# Reading an antibody interface on a Bacillaceae cytosolic protein

The binder covers a patch where loops, strands and the start of a helix meet on a cytosolic protein from Bacillaceae. It is an antibody Fv with a heavy chain (HC) and a light chain (LC). All structures and binding effects here come from computation rather than experiment.

Target sequence: MSFFRALTTRYSKQCETKENHPDSDLKTRYYKGSFNQVFQAAEEIFKGDSNCRVTSASKEHGEIAVEVKGNVPAFLIVTIITVKPYETAIDMNISTEKFSLAGIHGALKSKLLSFYKKFDERFTYIGSGKHAE

Starting design: VH: DVQLQESGPSLVKPSQTLSLTCSVTGDPSLVLLLSWIRKFPGNRLEYMGYVVRRGNPEYNPSLKSRISITRDTSKNQYYLDLNSVTTEDTATYYCANEEPDYWGQGTLVTVSA VL: DIVLTQSPATLSVTPGNSVSLSCRASQSVGKDLHWYQQKSHESPRLLIKFGSTLVSGIPSRFSGSGSGTDFTLSINSVETEDFGMYFCQQVGKLPLTFGGGTKLEIK

Computed backbone of the complex, before any changes:
């Protein structure tokens, strides 16, 4: 059991990706890259962002925990899983303790999608929801 | 940093099962996908298949009826079984990571009566 | 399966000269092609990934070019330690496949 999952269950507002998400923007995204390439890129992206602080990274579990600063302070869990040689999935779960006024989920979604855009710039995007359950 | 090492018999008789072990030492997080690759006499390389550390294996269709790749994650070991071997299965067998940029030293297996 | 055809099969060269090795794919692999060196009794060593990206620790005299179906590995000023086998590998479609190799030998 990942200790990061325990952290995210404490927060009242979240936006997550998954294989069969009803919102097509929030389906799990797949990239052409090895696990090591994608994980290294994720660390570089988040460590290089002045609004982000990597609080932990575990290659063994394919997980990176990030504190996201800004108007909507948030916690981000990035999960990286290689399913075939050079086919690597990236899932994200972003959450906040900030009290919900209009647009809080939309702000979380917008931030999550901005992180996917950074991965799109580094790797060929090869699909989403490829292994929907 | 990670090291991969193949082990198993160097001689197998035709019709038997070839069984090899790949042991992973050092940083196992560098090997989340383990491949088996063989090199025939005459320098031809064949990608045999892979297994993801937390997933199912997938095999080269040319071997699918005879090959099994398994793992024991508690021991950081991966296994290759190739059934019903013939002399055409004589090769040097390697285990390797995903890229692959980490390779074992290879083990020569001779199939001979 | 994607067939990779390497040419020439054998290339004899005097150290100090430059060489180019060819790999042609039976269908497009984009830039999804790797180059390996394998010396006698050693494991393959990755030199170039994704057509043209030099792997850290590999000498800069090695370079890769091409995309789609035609790829080239170039060695500028061959050194004595460069002799051995060179293989291309496509990583674009399963099953992953290798070329038949080019043997680089001393003239």
């Amino acid at each position: 059991m990942s200790f990061f999952r325990a952290l995210t269950t404490r927060y009242s507002k979240q936006c997550e990706t998954k294989e069969n998400h009803p919102d097509s923007d929030l389906k799990t995204r797949y990239y052409k890259g090895s696990f090591n390439q994608v994980f290294q890129a994720a660390e570089e992206i988040f460590k290089g962002d002045s609004n982000c602080r990597v609080t932990s990274a575990s290659k063994e579990h394919g997980e990176i925990a990030v504190e996201v600063k800004g108007n909507v302070p948030a916690f981000l869990i990035v999960t990286i899983i290689t399913v075939k040689p050079y086919e690597t999935a990236i899932d994200m779960n972003i959450s906040t303790e900030k009290f919900s006024l209009a647009g809080i989920h939309g702000a979380l979604k917008s931030k999550l999608l901005s992180f996917y855009k950074k991965f799109d710039e580094r790797f060929t995007y090869i699909g989403s929801g490829k292994h929907a359950e | 940093d990670v090291q991969l090492q193949e082990s198993g018999p160097s001689l197998v008789k035709p019709s038997q099962t070839l069984s090899l072990t790949c042991s992973v030492t050092g940083d196992p997080s560098l090997v989340l996908l383990l491949s088996w690759i063989r090199k025939f006499p005459g320098n031809r390389l064949e990608y045999m298949g892979y297994v993801v550390r937390r997933g199912n294996p997938e095999y080269n269709p040319s071997l699918k009826s005879r090959i099994s790749i398994t793992r024991d994650t508690s021991k950081n070991q991966y296994y290759l079984d190739l059934n019903s071997v013939t002399t055409e299965d004589t090769a040097t067998y390697y285990c390797a990571n995903e890229e692959p940029d980490y390779w074992g030293q290879g083990t020569l297996v001779t199939v001979s009566a | 399966d994607i067939v990779l055809t390497q040419s020439p099969a054998t290339l004899s060269v005097t150290p100090g000269n430059s060489v180019s090795l060819s790999c042609r794919a039976s269908q497009s692999v984009g830039k999804d092609l790797h180059w390996y060196q394998q010396k006698s009794h050693e494991s393959p060593r990755l030199l170039i990934k994704f057509g043209s990206t030099l792997v850290s620790g590999i000498p800069s005299r090695f370079s890769g070019s091409g995309s789609g179906t035609d790829f080239t590995l170039s060695i500028n000023s061959v050194e004595t330690e460069d002799f051995g086998m060179y293989f291309c590998q496509q990583v674009g479609k399963l099953p992953l496949t290798f070329g038949g190799g080019t043997k680089l030998e001393i003239k």

Numbering is sequential along each chain. Binder residues are marked HC or LC; all others are the target's. Each mutant is made from, and compared with, the best design so far.

## The loops around the rim

What happens with HC Asn56Ala and LC Val55Glu?

Prediction: Affinity is essentially unchanged, so neither substitution is kept. Both positions lack steady target contact before and after, which probably explains the indifference.

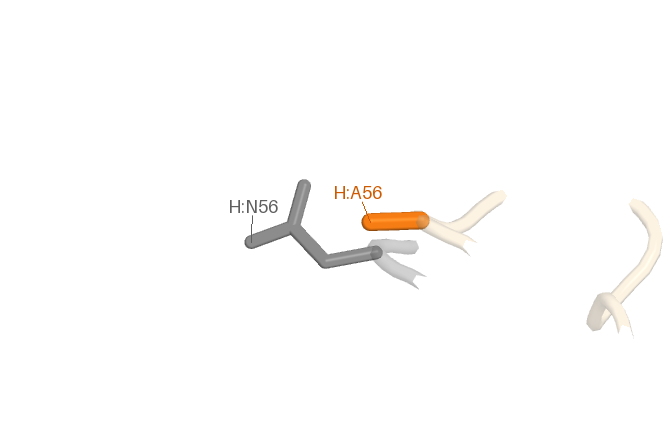
HC Asn56Ala, with no target residue near enough to draw; close-ups show old side chains in gray, new ones in orange and target residues in blue. These views use one predicted model apiece and draw its polar contacts as dashes; the text counts only contacts that most of the models share.

How do HC Leu32Lys and LC Leu96Tyr fare?

Prediction: The mutant is more likely to bind, by the model, and becomes the best design so far. HC Lys32 lies against Phe35 as leucine did, but its amine also hydrogen-bonds to the backbone of Lys59 and Glu60. LC Tyr96 retains the contact with Pro85. The added bonds may outweigh two lost by the LC, though either substitution could be responsible.

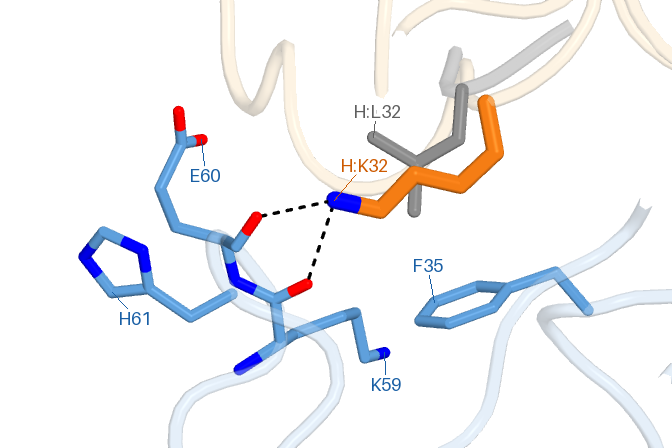
HC Leu32Lys with Phe35, Lys59, Glu60 and His61.

## CDR-H3 and its neighbours

What about HC Glu98Ile with HC Glu99Ile?

Prediction: Computed affinity decreases sharply, and the model cannot place the binder reliably. HC Glu98 had hydrogen-bonded to the backbone of Phe35 and Tyr86, and HC Glu99 to Ser34. Isoleucine side chains cannot form such bonds, a plausible cause.

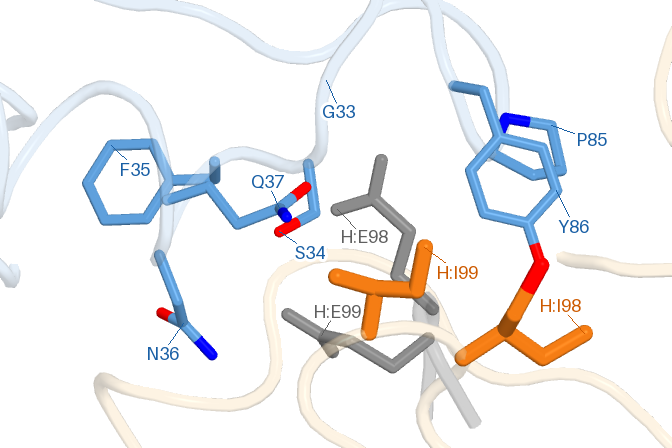
HC Glu98Ile and HC Glu99Ile with Ser34, Phe35, Pro85 and Tyr86.

What comes of HC Ser29Ala, HC Leu34Val and HC Pro100Gln?

Prediction: Modelled affinity increases, and all three are carried forward. In CDR-H1, HC Ala29 touches Glu60 as well as Lys59, while HC Lys32, HC Leu33 and HC Val52 gain contact with Thr82. The other two substitutions make no steady contact but might reshape their loops; their shares cannot be separated.

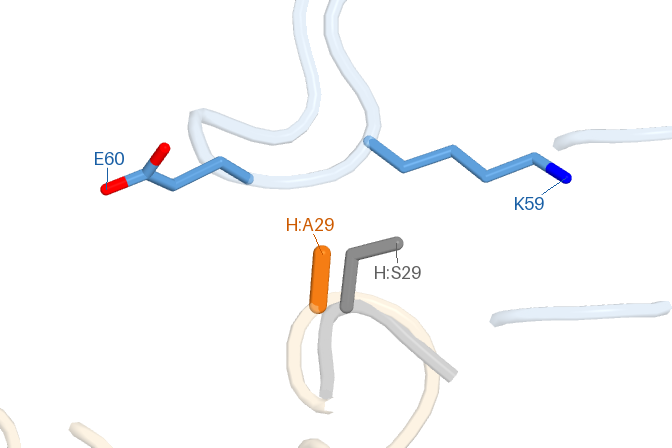
HC Ser29Ala with Lys59 and Glu60.

How does the interface respond to HC Val52Met and LC Phe50Tyr?

Prediction: Binding becomes far less likely, by the model. The longer HC Met52 reaches Val83 in addition to Thr82, but LC Tyr50 only grazes Tyr86, against which phenylalanine had rested. HC Leu33 also loses Thr82 and Lys84. Extra bulk at either site may disturb the fit.

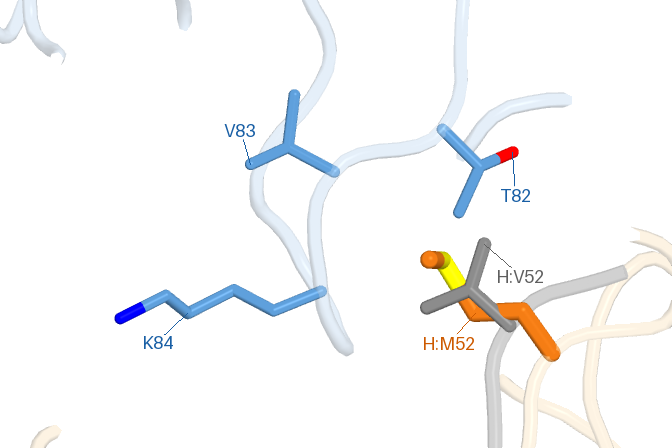
HC Val52Met with Thr82, Val83 and Lys84.

## CDR-H1 and the central contacts

What follows from HC Ala29Lys, HC Leu30Thr and HC Lys32Arg?

Prediction: Expected affinity holds about level, and the substitutions are set aside. HC Lys29 touches Glu60 but not Lys59, and HC Thr30 preserves leucine's contacts. HC Arg32 stays against Phe35 and Thr82 and bonds to the Lys59 backbone, though no longer to Glu60. This edge seems fairly tolerant.

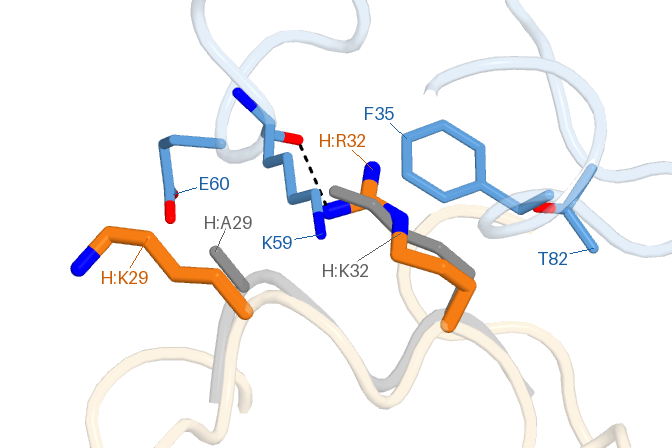
HC Lys32Arg and HC Ala29Lys with Phe35, Lys59, Glu60 and Thr82.

Where do HC Tyr50His and HC Glu99Pro lead?

Prediction: The model finds binding much less likely and settles on no dependable arrangement. Histidine offers less surface than the tyrosine that lay against Lys84 and Pro85. Proline cannot reproduce the glutamate's hydrogen bond to Ser34 and constrains the loop. Either change could be the cause.

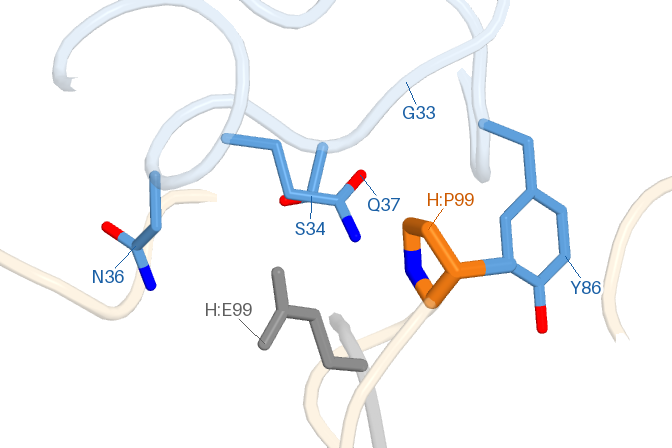
HC Glu99Pro with Ser34, Asn36, Gln37 and Tyr86.

What is the effect of HC Leu30Gly and HC Pro57Ala?

Prediction: Computed affinity increases, making this the best design so far. HC Gly30 gives up contact with Lys59 but keeps its backbone bond to Asn36; HC Ala57, like proline, has no steady contact. Salt bridges appear from HC Asp27 to Lys59 and from HC Glu58 to Lys84, and HC Glu99 bonds to Asn36. More flexible loops may let these charges pair.

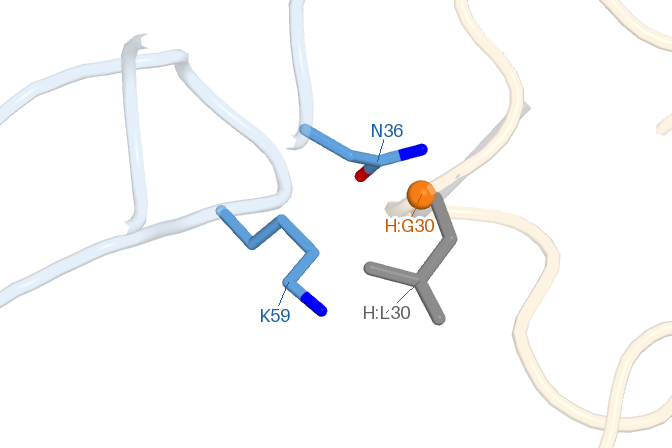
HC Leu30Gly with Asn36 and Lys59.

And HC Gly30Lys together with HC Glu99Asp?

Prediction: By the model, this mutant is less likely to bind. HC Lys30 puts positive charge near Lys59, and the salt bridges to Lys59 and Glu60 disappear. The shorter HC Asp99 still bonds to Ser34 and Asn36 but no longer nestles against Ser34 and Tyr86. Both repulsion and looser packing may contribute.

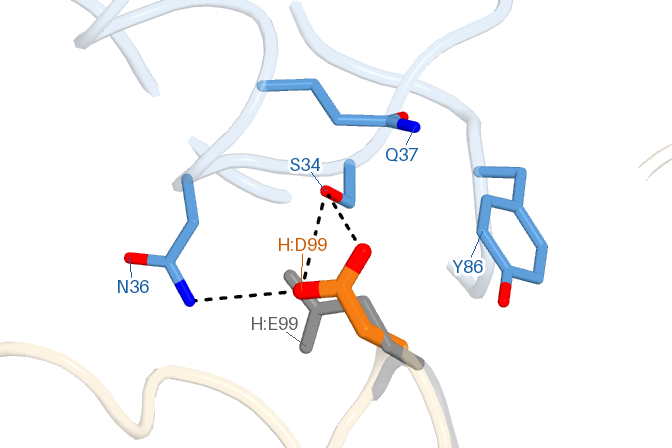
HC Glu99Asp with Ser34, Asn36, Gln37 and Tyr86.

## The stretch from Ile81 to Tyr86

How do HC Tyr50Val and LC Tyr96Arg compare?

Prediction: Modelled affinity decreases. Both new residues still touch Pro85, but the small HC Val50 misses Lys84, as does HC Leu33 now. Aromatic rings probably suit the proline ring and the lysine's hydrocarbon stem better.

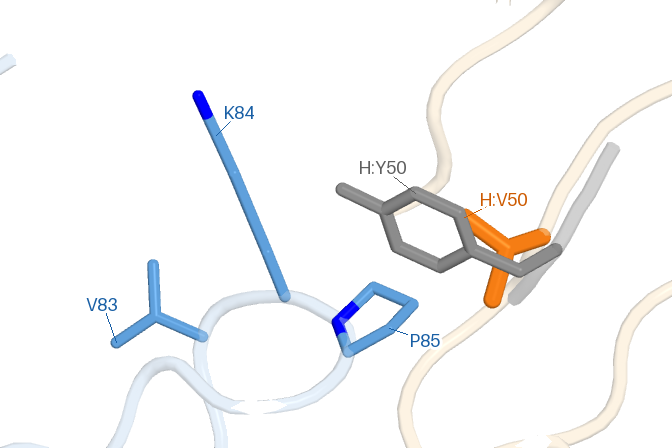
HC Tyr50Val with Val83, Lys84 and Pro85.

What do HC Val52His and HC Glu98Val do?

Prediction: There is a large decrease in expected affinity. HC His52 gains a hydrogen bond to the Thr82 backbone. HC Val98, however, merely leans on Tyr86 without the glutamate's two bonds, and HC Glu99 loses its bonds to Ser34 and Asn36. One new bond apparently cannot replace that network.

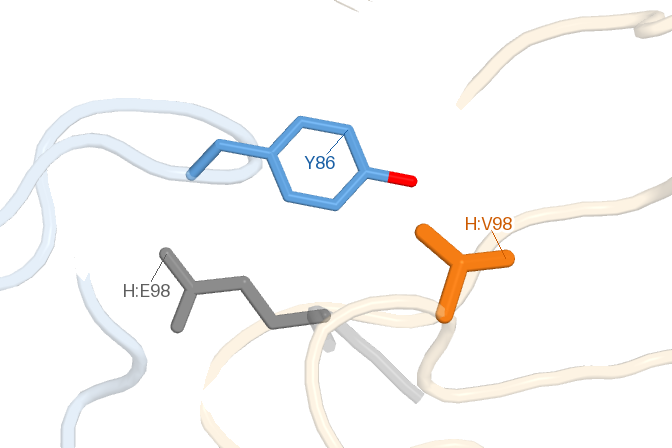
HC Glu98Val with Tyr86, the old binder laid onto the new pose.

What results from HC Glu98Trp and the framework substitution LC Lys49Val?

Prediction: Binding is less likely, by the model. HC Trp98 covers Pro85 and Tyr86 but forfeits the glutamate's bonds to the target backbone, and the Lys84 salt bridge goes too. LC position 49 only skims the target with either residue, so the tryptophan is the likelier cause.

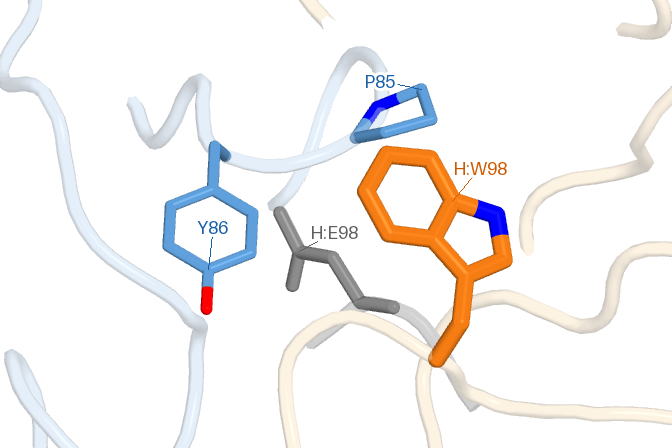
HC Glu98Trp with Pro85 and Tyr86, the old binder laid onto the new pose.

How does the trio HC Lys32Thr, HC Leu33Trp and HC Glu98Trp behave?

Prediction: Computed affinity decreases. The short HC Thr32 bonds to Thr82 instead of the Lys59 and Glu60 backbone. HC Trp33 touches only Pro85, whereas leucine also met Thr82 and Lys84, and HC Trp98 again lacks the glutamate's bonds. Salt bridges to Glu60 and Lys84 vanish, leaving several possible causes.

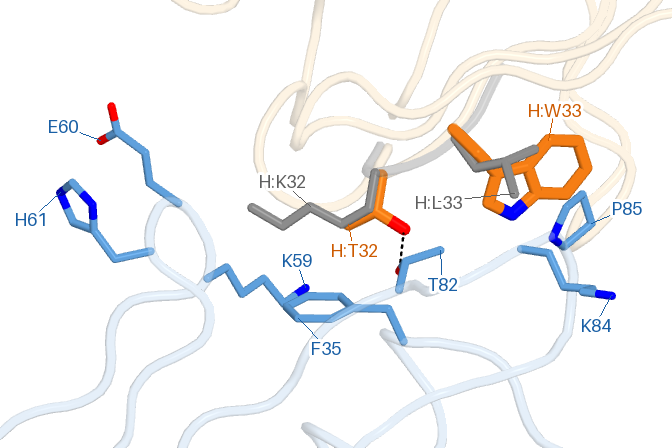
HC Lys32Thr and HC Leu33Trp with Phe35, Lys59, Glu60, Thr82, Lys84 and Pro85.

What happens with HC Lys32Gln and HC Arg54Leu?

Prediction: Modelled affinity scarcely moves, and the pair is not kept. HC Gln32 retains Phe35 and the Lys59 backbone bond, suggesting that reach and hydrogen bonding matter more here than charge. HC Leu54 rests on Ile81 as arginine did. The contacts do not explain why losing the Glu60 and Lys84 salt bridges has so little effect.

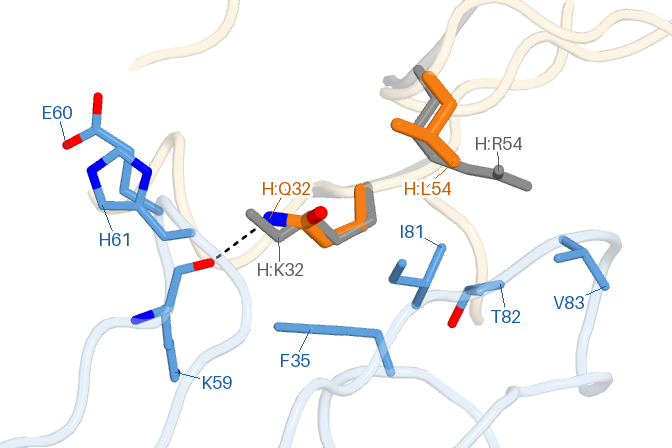
HC Lys32Gln and HC Arg54Leu with Phe35, Lys59, Glu60 and Ile81.

## What this surface wants

The best design overall carries HC Ser29Ala, HC Leu30Gly, HC Leu32Lys, HC Leu34Val, HC Pro57Ala, HC Pro100Gln and LC Leu96Tyr. By the model, it is far more likely to bind than the starting design, with a confidently predicted interface.

Final design: VH: DVQLQESGPSLVKPSQTLSLTCSVTGDPAGVKLVSWIRKFPGNRLEYMGYVVRRGNAEYNPSLKSRISITRDTSKNQYYLDLNSVTTEDTATYYCANEEQDYWGQGTLVTVSA VL: DIVLTQSPATLSVTPGNSVSLSCRASQSVGKDLHWYQQKSHESPRLLIKFGSTLVSGIPSRFSGSGSGTDFTLSINSVETEDFGMYFCQQVGKLPYTFGGGTKLEIK

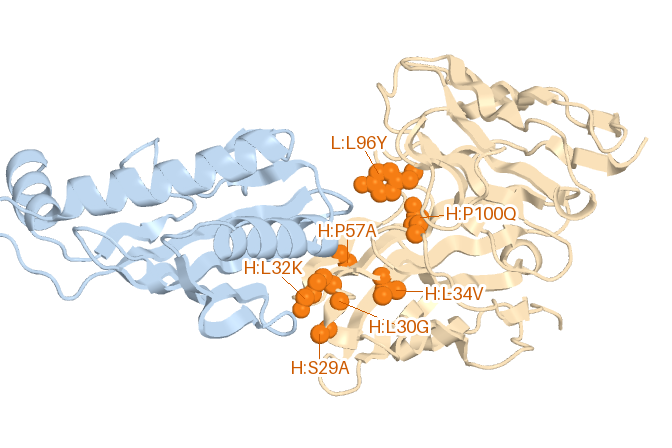
The final complex, with the target pale blue, the binder pale orange and side chains that differ from the start as orange spheres.

The predictions favor glutamates at HC 98 and HC 99, hydrogen-bonding to Ser34, Asn36 and the backbone of Phe35 and Tyr86. They favor a long hydrogen-bond donor at HC 32, lying along Phe35 and reaching the Lys59 backbone, with small residues at HC 29 and HC 30. Along Thr82 to Tyr86, they favor aromatic HC Tyr50, LC Phe50 and LC Tyr96 beside the compact HC Leu33 and HC Val52. Salt bridges to Lys59, Glu60, Lys84 and the target's Lys32 complete the interface, though not all seem essential.

Because substitutions came in groups, individual roles remain inferences. The predictions discourage hydrophobic replacements for the CDR-H3 glutamates, smaller residues at HC 50, extra bulk at HC 33 or HC 52, and positive charge at HC 30 beside Lys59.